User: Here is the target, a metal-dependent transcriptional regulator from a Thermoplasmatota archaeon, or possibly one domain of it: MNKETREEYLETLYKLSLKADGKKIKTGEIAEELGVKPPTVTEVLPRLEEEGCLEYRPYQGVKLTGKGLTEGKRIVRTHRVIEVFLDEYFSISGQTLHEKACEMEHIFDLEMINEMCERLGAPEECPHGNEIPPCDIEICPVEGDRD

The starting design is an 80-residue minibinder: SKALKAIAKLKKKARSNPFSSPGHLEILDSLERHARKMLARASEEDREEQDEMLLHLFEILYDELEIVMEAQEAEAAAAQ

A model of the two together, with the target as the first chain:
């Protein structure tokens, strides 16, 4: 499984996990969000489970592990920081902004995106108004859902 | 490396733009430093793929910078 496919799944699963609020994610929801057929999803999920990113049980659905949540959050953060970068330095906006960020997000490592974020002034939202997740998940889960 | 040649070309293009901010040039320097680290850390098996991914990134940025600069040049020419 290539890096792009892996990260697209983890990004999608992270976003869906926020909506599920701790409940398992159905394979049909994953397929719909990614625009792929359900058998494609059921072929990929075991590979991500083997990597320790999720737990998958047929008919019960999917739940991200701590590792999977951390990786998915990083990818969403990377996407949104890239959008600020493109908007600010290249004046790219609208749907083109999202599409370009999608093309780039799988290239950046954590160090690269963290330095970019700092140079952009540590923005809290992307140009579309979505929250940019904090870099370190340990800031978030202390004693529950802290701000 | 194809990616390192591409970022050098992009930085040269950005430096030639009189409307480039110091922040823009500094972030391109940062991208180059990180690209060098990523390529140095990549296994021999992964380095070519990593180089092609970074090349693609810098080509996107070069094309977008070129669009912005062409608009800036046209606006300046019209004002003359």
């Amino acid at each position: 499984m290539n890096k792009e496919t892996r990260e697209e799944y983890l990004e999608t699963l992270y976003k869906l996990s926020l909506k599920a609020d701790g409940k398992k994610i159905k394979t049909g929801e994953i397929a719909e969000e990614l625009g792929v057929k359900p058998p494609t999803v059921t072929e990929v999920l075991p590979r991500l489970e083997e990597e320790g990113c999720l737990e998958y049980r047929p008919y019960q659905g999917v739940k991200l592990t701590g590792k999977g949540l951390t990786e998915g959050k990083r990818i969403v953060r990377t996407h949104r920081v890239i959008e600020v970068f493109l908007d600010e330095y290249f004046s790219i906006s609208g749907q083109t902004l999202h599409e370009k960020a999608c093309e780039m997000e799988h290239i950046f490592d954590l160090e690269m995106i963290n330095e970019m974020c700092e140079r952009l002034g540590a923005p809290e939202e992307c140009p579309h108004g979505n929250e940019i997740p904090p870099c370190d998940i340990e800031i978030c889960p202390v004693e529950g859902d802290r701000d | 490396s194809k990616a390192l040649k591409a970022i050098a070309k992009l930085k040269k293009k950005a430096r030639s733009n009189p409307f480039s901010s110091p922040g823009h040039l500094e972030i391109l320097d940062s991208l180059e430093r990180h690209a060098r680290k990523m390529l140095a850390r990549a296994s021999e098996e992964d380095r070519e793929e990593q180089d092609e991914m970074l090349l693609h990134l810098f080509e996107i940025l070069y094309d977008e910078l070129e669009i912005v600069m062409e608009a800036q040049e046209a606006e300046a020419a019209a004002a003359q």

How does it sit on the target?

Advisor: It binds through its second and third helices, in a model: every structure and change in binding here is computed, not measured. Residues numbered above 80 are the target's, and the rest are the binder's unless I say otherwise.

On helix 2, H24 rests against Y89, I27 against F85, Y89 and M116, L31 against F108 and M112, and M38 against D109. S30 and H34 hydrogen-bond to E115, while salt bridges join E26 to R119, R33 to E115 and R41 to E111.

Helix 3 is mostly hydrophobic at the interface. M53 and L54 meet I107, L57 lies against M104, I107 and F108, and I60 touches E103 and M104. L61, E64, L65 and V68 gather around F90, with E64 also pairing with K100.

User: Would G23E+H34Q bind more weakly than the starting design, or more strongly?

Advisor: More weakly, the prediction says. Q34 keeps the histidine's contacts with E111 and M112 and its hydrogen bond to E115. E23 finds no lasting partner where glycine grazed Y89, and I27 loses touch with Y89. That loss may contribute, but neither substitution is tested alone. The start remains the current lead.

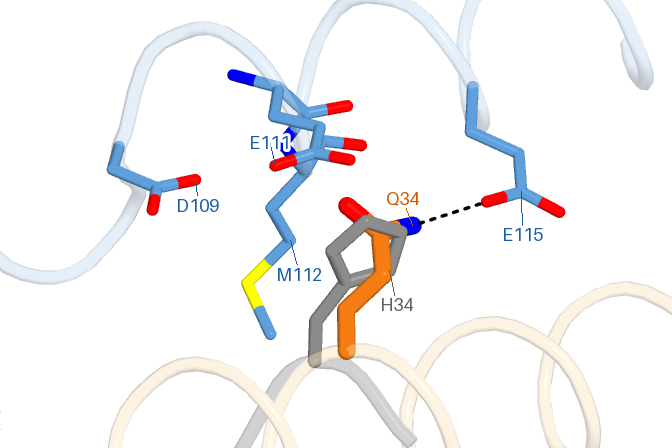
H34Q near the target's E111, M112 and E115, with the old side chain gray, the new one orange and target residues blue. These views use one predicted model apiece and draw its polar contacts as dashes; the text follows the consensus of the predictions, so the two can differ.

User: Is R33H+I60L+L65I an improvement or a regression?

Advisor: A predicted regression. H33 gives up the salt bridge to E115, being shorter than arginine and usually uncharged. L60 trades E103 and M104 for K100, while I65 still meets F90. Either the lost charge pair or the altered packing could be responsible.

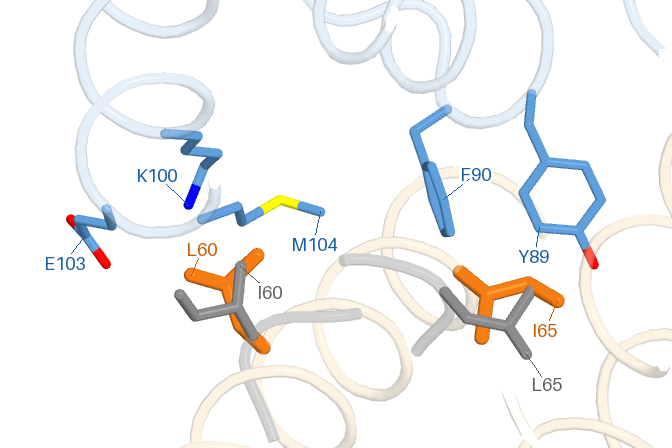
I60L+L65I with the target's F90, K100, E103 and M104.

User: Sort H56K+V68H: stronger binder, weaker binder or no change?

Advisor: A stronger binder in the model, and both substitutions carry forward into the current lead. V68 only leaned on F90, whereas H68 lies against Y89 and F90 and hydrogen-bonds to their backbone. Position 56 just brushes E103 either way, so H68 is the likelier contributor, though it isn't isolated.

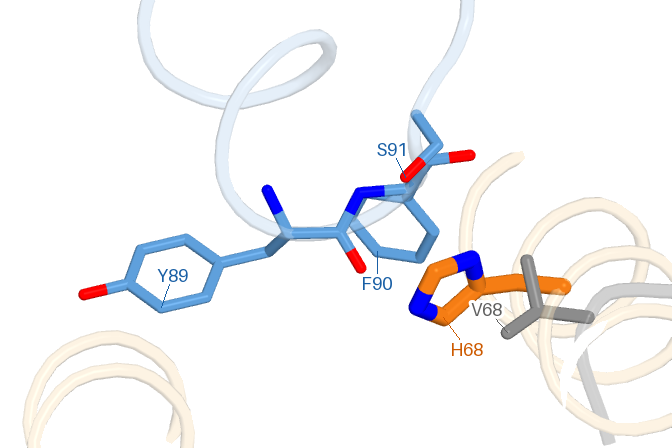
V68H beside the target's Y89, F90 and S91.

User: What is the verdict on S30A+R33K: tighter, looser or the same?

Advisor: About the same, as predicted, so the lead stands. A30 cannot hydrogen-bond to E115 but nestles against it and R119. K33 keeps the salt bridge to E115 without arginine's close approach to the like-charged R119. The serine's bond may be dispensable, or the effects may cancel.

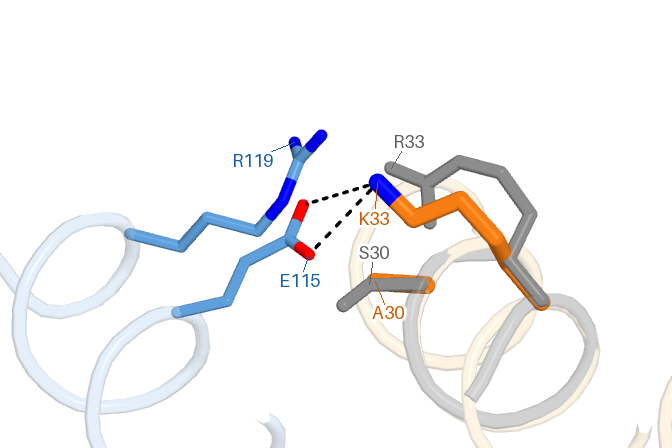
S30A+R33K facing the target's E115 and R119.

User: Does H24N+L65A bind more tightly than the current lead?

Advisor: No, binding is expected to be far weaker. N24 still touches Y89 and A65 still touches F90, so the partners alone don't explain it. Both side chains are smaller, and plausibly cover less of these aromatic rings.

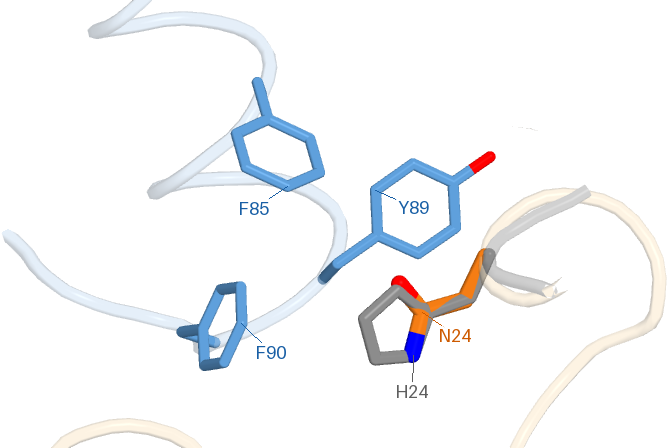
H24N near the target's F85, Y89 and F90.

User: Would S30N+K37M be weaker or stronger?

Advisor: Weaker, most likely, going by the model. N30 hydrogen-bonds to E115 as serine did, M37 skims E111 as lysine did, and E26 adds contact with R119. The contacts show no clear cause, though removing a positive charge near acidic E111 may matter.

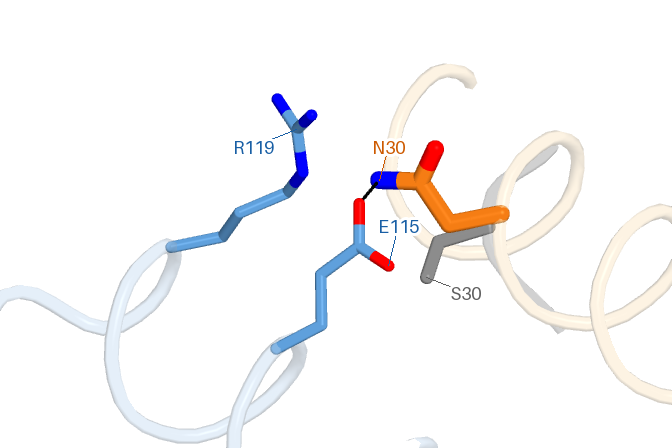
S30N with the target's E115 and R119.

User: Is R41H+E64Q a gain or a setback?

Advisor: A setback in predicted binding. H41 no longer pairs with E111, and neutral Q64 stays against F90 and I92 but loses the salt bridge to K100. M38 also parts from D109. Lost charge pairing is a reasonable explanation, but this step cannot say which pair matters.

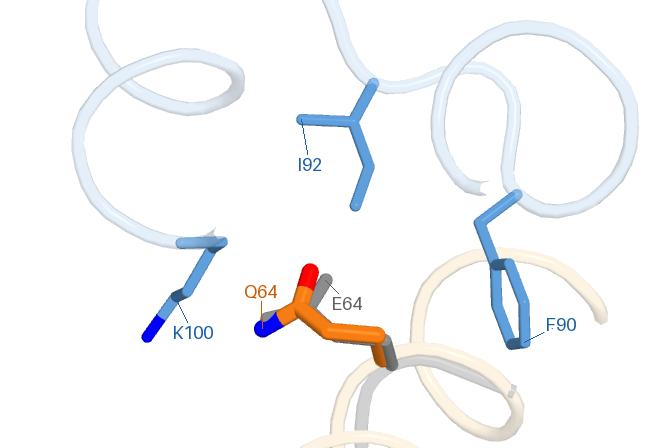
E64Q among the target's F90, I92 and K100.

User: Which bin does R33H+K56E+L57Y belong in: stronger, weaker or unchanged?

Advisor: Weaker, by a large computed margin. H33 again drops the bridge to E115, and E56 puts a negative charge close to the target's E4. Y57 keeps leucine's partners, M104, I107 and F108, but brings a bulky ring and a hydroxyl to a greasy patch. All of these could cost something.

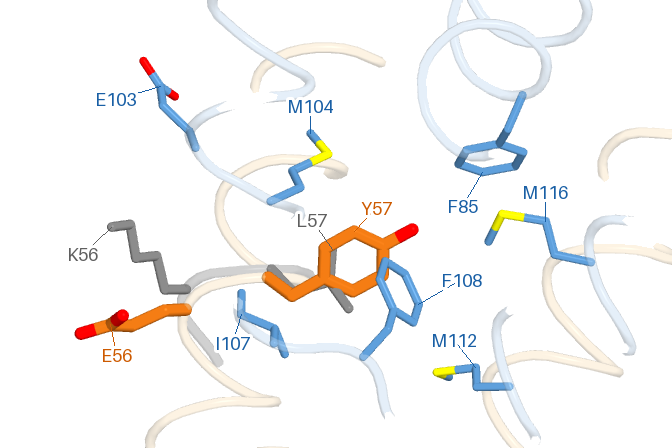
L57Y+K56E with the target's E103, M104, I107 and F108.

User: And R33Y+R41K+L57F: tighter, looser or the same?

Advisor: Looser, according to the prediction. Y33 and K41 lose the salt bridges to E115 and E111. F57 retains leucine's partners, and M38, L54 and F58 gain contact with F108. The added packing apparently doesn't offset the lost bridges, or the ring itself fits less well.

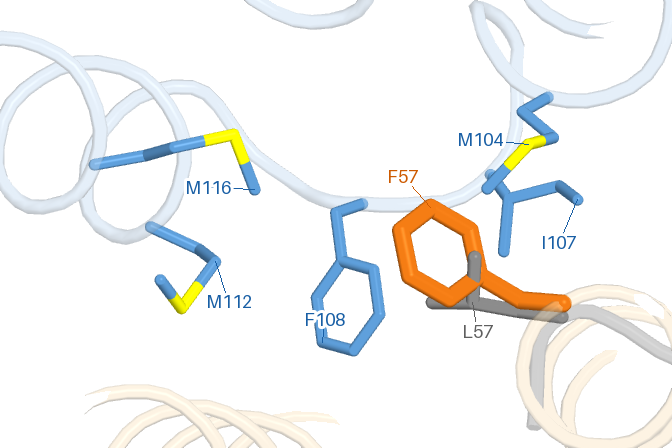
L57F near the target's M104, I107 and F108.

User: Does E64M+L65F tighten binding?

Advisor: No, predicted binding is essentially unchanged, and the lead stays. M64 forfeits the salt bridge but lies along L86, F90, I92 and K100. F65 remains against F90, and H24 gains a hydrogen bond to the Y89 backbone. Extra hydrophobic contact may make up for the missing charge.

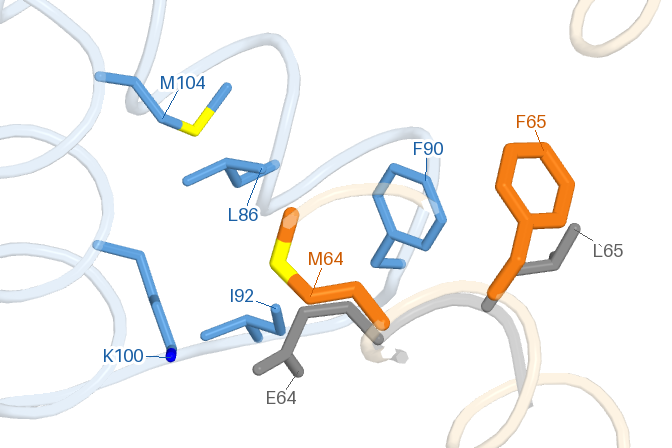
E64M+L65F with the target's L86, F90, I92 and K100.

User: Would L31F+L57K bind more weakly or more strongly?

Advisor: Far more weakly, the model suggests. F31 loses F108 and keeps only M112, while K57 loses M104 and F108 and keeps only I107. The neighbors rearrange too: H34 switches its hydrogen bond from E115 to D109, and M53 leaves I107. Burying a charge is costly, so lysine probably suits this hydrophobic patch poorly, although F31 may share the blame.

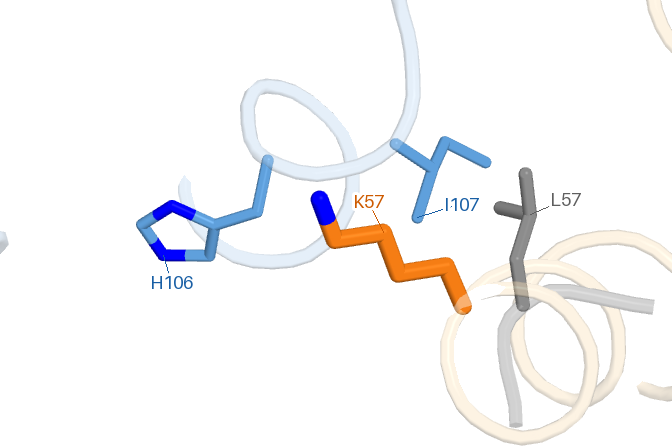
L57K beside the target's H106 and I107, with the old binder laid onto the new pose.

User: Is E26L+K37F+L57I an improvement or a regression?

Advisor: A large regression in the prediction. L26 touches R119 but cannot pair with its charge, F37 finds no steady partner, and the R41 bridge to E111 disappears. I57 and I60 both lose M104. Isoleucine branches closer to the backbone than leucine, which may change the fit there.

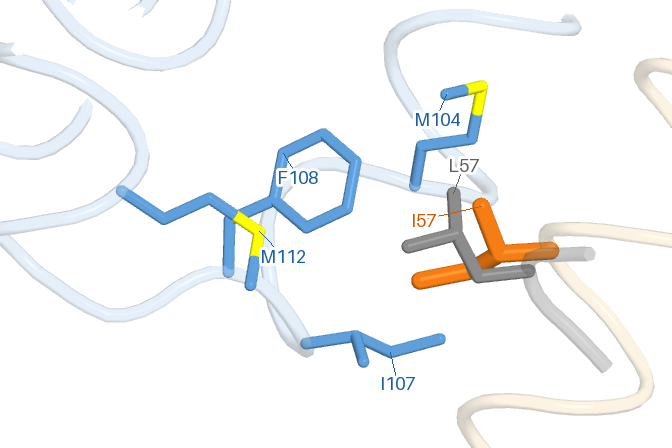
L57I with the target's M104, I107 and F108.

User: Sort R33K+L57M+L61F: stronger, weaker or no change?

Advisor: A much weaker binder, as modelled. K33 keeps the bridge to E115 and was tolerated alongside S30A, which points toward helix 3. There M57 loses M104, while F61 adds L86 to leucine's partners F85, F90 and M104. The larger ring may crowd its neighbor, so an added contact need not mean a better fit.

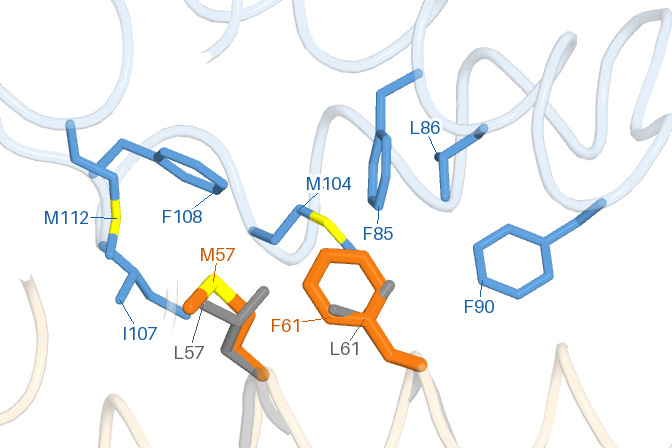
L61F+L57M among the target's F85, L86, F90, M104 and I107.

User: Your verdict on G23E+A71R: tighter, looser or the same?

Advisor: Tighter, by prediction, and the pair joins the current lead. A71 had no steady contact, but the long R71 reaches the F90 backbone with a hydrogen bond. E23 only grazes Y89, as glycine did. G23E also appeared in a weaker variant, so R71 looks the more probable source of the gain.

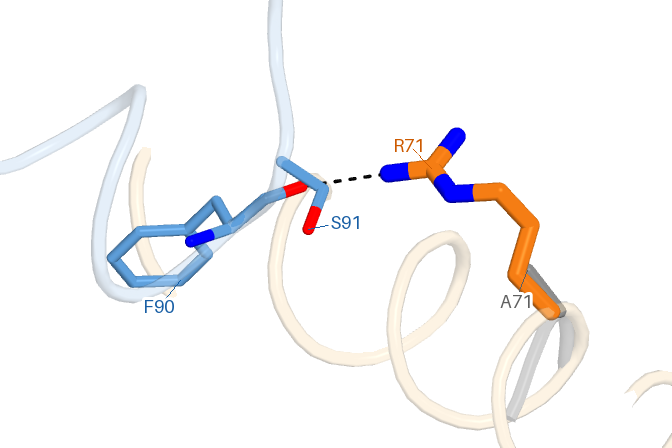
A71R near the target's F90 and S91.

User: Does L54S+E64M bind more tightly than that lead?

Advisor: No, it is computed to bind far more weakly. S54 loses leucine's light touch on I107, and M64 keeps its packing but not the bridge to K100. On helix 2, I27 leaves R119 and L120. E64M was tolerated with L65F, so either it needs that partner or L54 matters more than its slight contact suggests, perhaps by supporting the binder's fold.

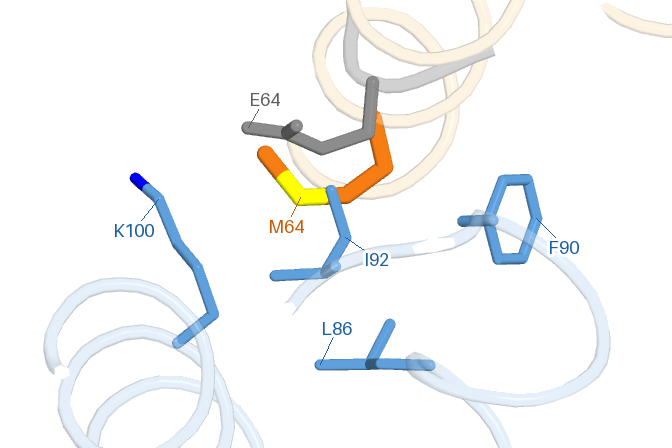
E64M with the target's L86, F90, I92 and K100.

User: Would E26A+L65V come out weaker or stronger?

Advisor: Weaker is the prediction. A26 loses the salt bridge to R119, and the smaller V65 still touches F90. H24 gains contacts with F90 and the Y89 backbone, but I27 again leaves R119 and L120. Both the lost bridge and thinner coverage of F90 are plausible causes.

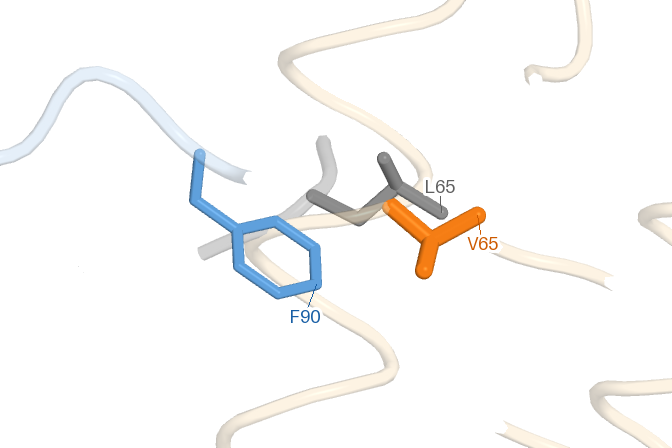
L65V beside the target's F90.

User: Does H24Y+M38R+R41L improve on the current lead, or fall back?

Advisor: It improves predicted binding, and all three substitutions carry forward. H24 touched only Y89, whereas Y24 spans F85, Y89 and F90, a natural setting for a larger aromatic ring. M38 merely rested on D109, but R38 forms a salt bridge with it and hydrogen-bonds to the I107 backbone. L41 abandons the bridge to E111, which therefore seems expendable in this combination. The credit cannot be divided.

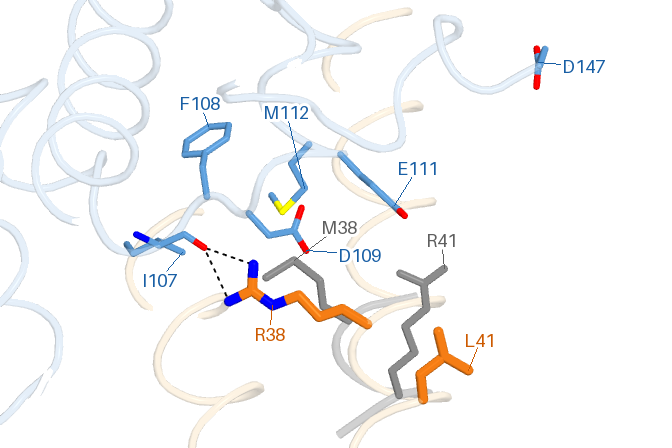
M38R+R41L near the target's I107, D109 and E111.

User: Where does M53F+L57A go: stronger, weaker or no change?

Advisor: Weaker in the model, so it is not kept. F53 meets I107 as methionine did. A57 still borders M104, I107 and F108, but a methyl group presumably fills much less of the space. L31 also loses F108, and S30 its hydrogen bond to E115.

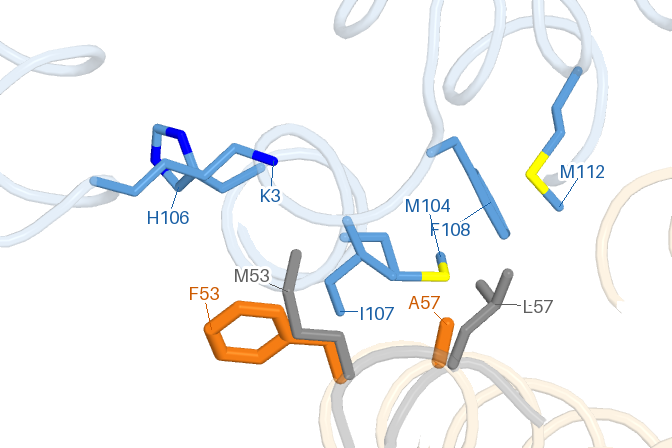
L57A+M53F with the target's M104, I107 and F108.

User: Which design is best overall?

Advisor: The one carrying G23E+H24Y+M38R+R41L+H56K+V68H+A71R. It is predicted to bind far better than the start, with a confidently modelled interface. Its sequence is: SKALKAIAKLKKKARSNPFSSPEYLEILDSLERHARKRLALASEEDREEQDEMLLKLFEILYDELEIHMERQEAEAAAAQ

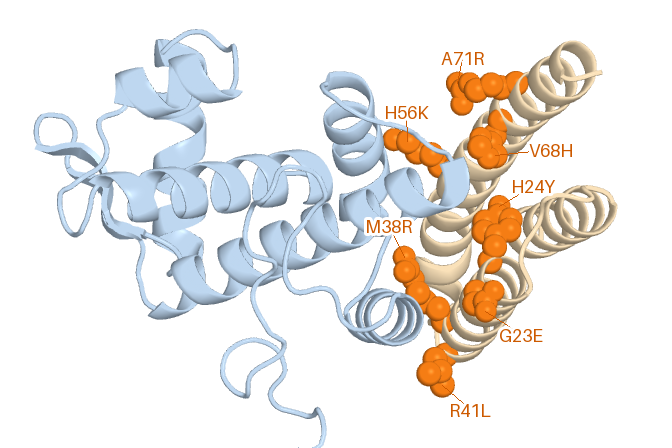
The whole final complex, with the target pale blue, the binder pale orange and side chains that differ from the start as orange spheres.

User: What does this target want from a binder?

Advisor: The predictions favor a closely fitted hydrophobic center with polar contacts around it, though every step combines substitutions, so lessons about single positions are inferences.

In the center, they favor leucine at 57 against M104, I107 and F108. Every variant replacing it fares worse, whether the newcomer is larger, smaller, charged or of similar size. I27, L31, L54, I60 and L61 are best kept around it.

Near Y89 and F90, they favor an aromatic residue at 24, leucine or possibly phenylalanine at 65, and hydrogen-bond donors that reach the backbone, such as H68. R71 may help too, though its bond is not among the final model's contacts.

At the edges, they favor complementary charges: E26 for R119, E64 for K100, arginine or lysine at 33 for E115, and R38 for D109. K37 pairs with E111 in the final design, where 41 needs no charge.

They argue against shrinking 24 or 65, adding bulk at 31 or 61, putting polar residues in the hydrophobic center, and giving up a salt bridge with nothing to compensate.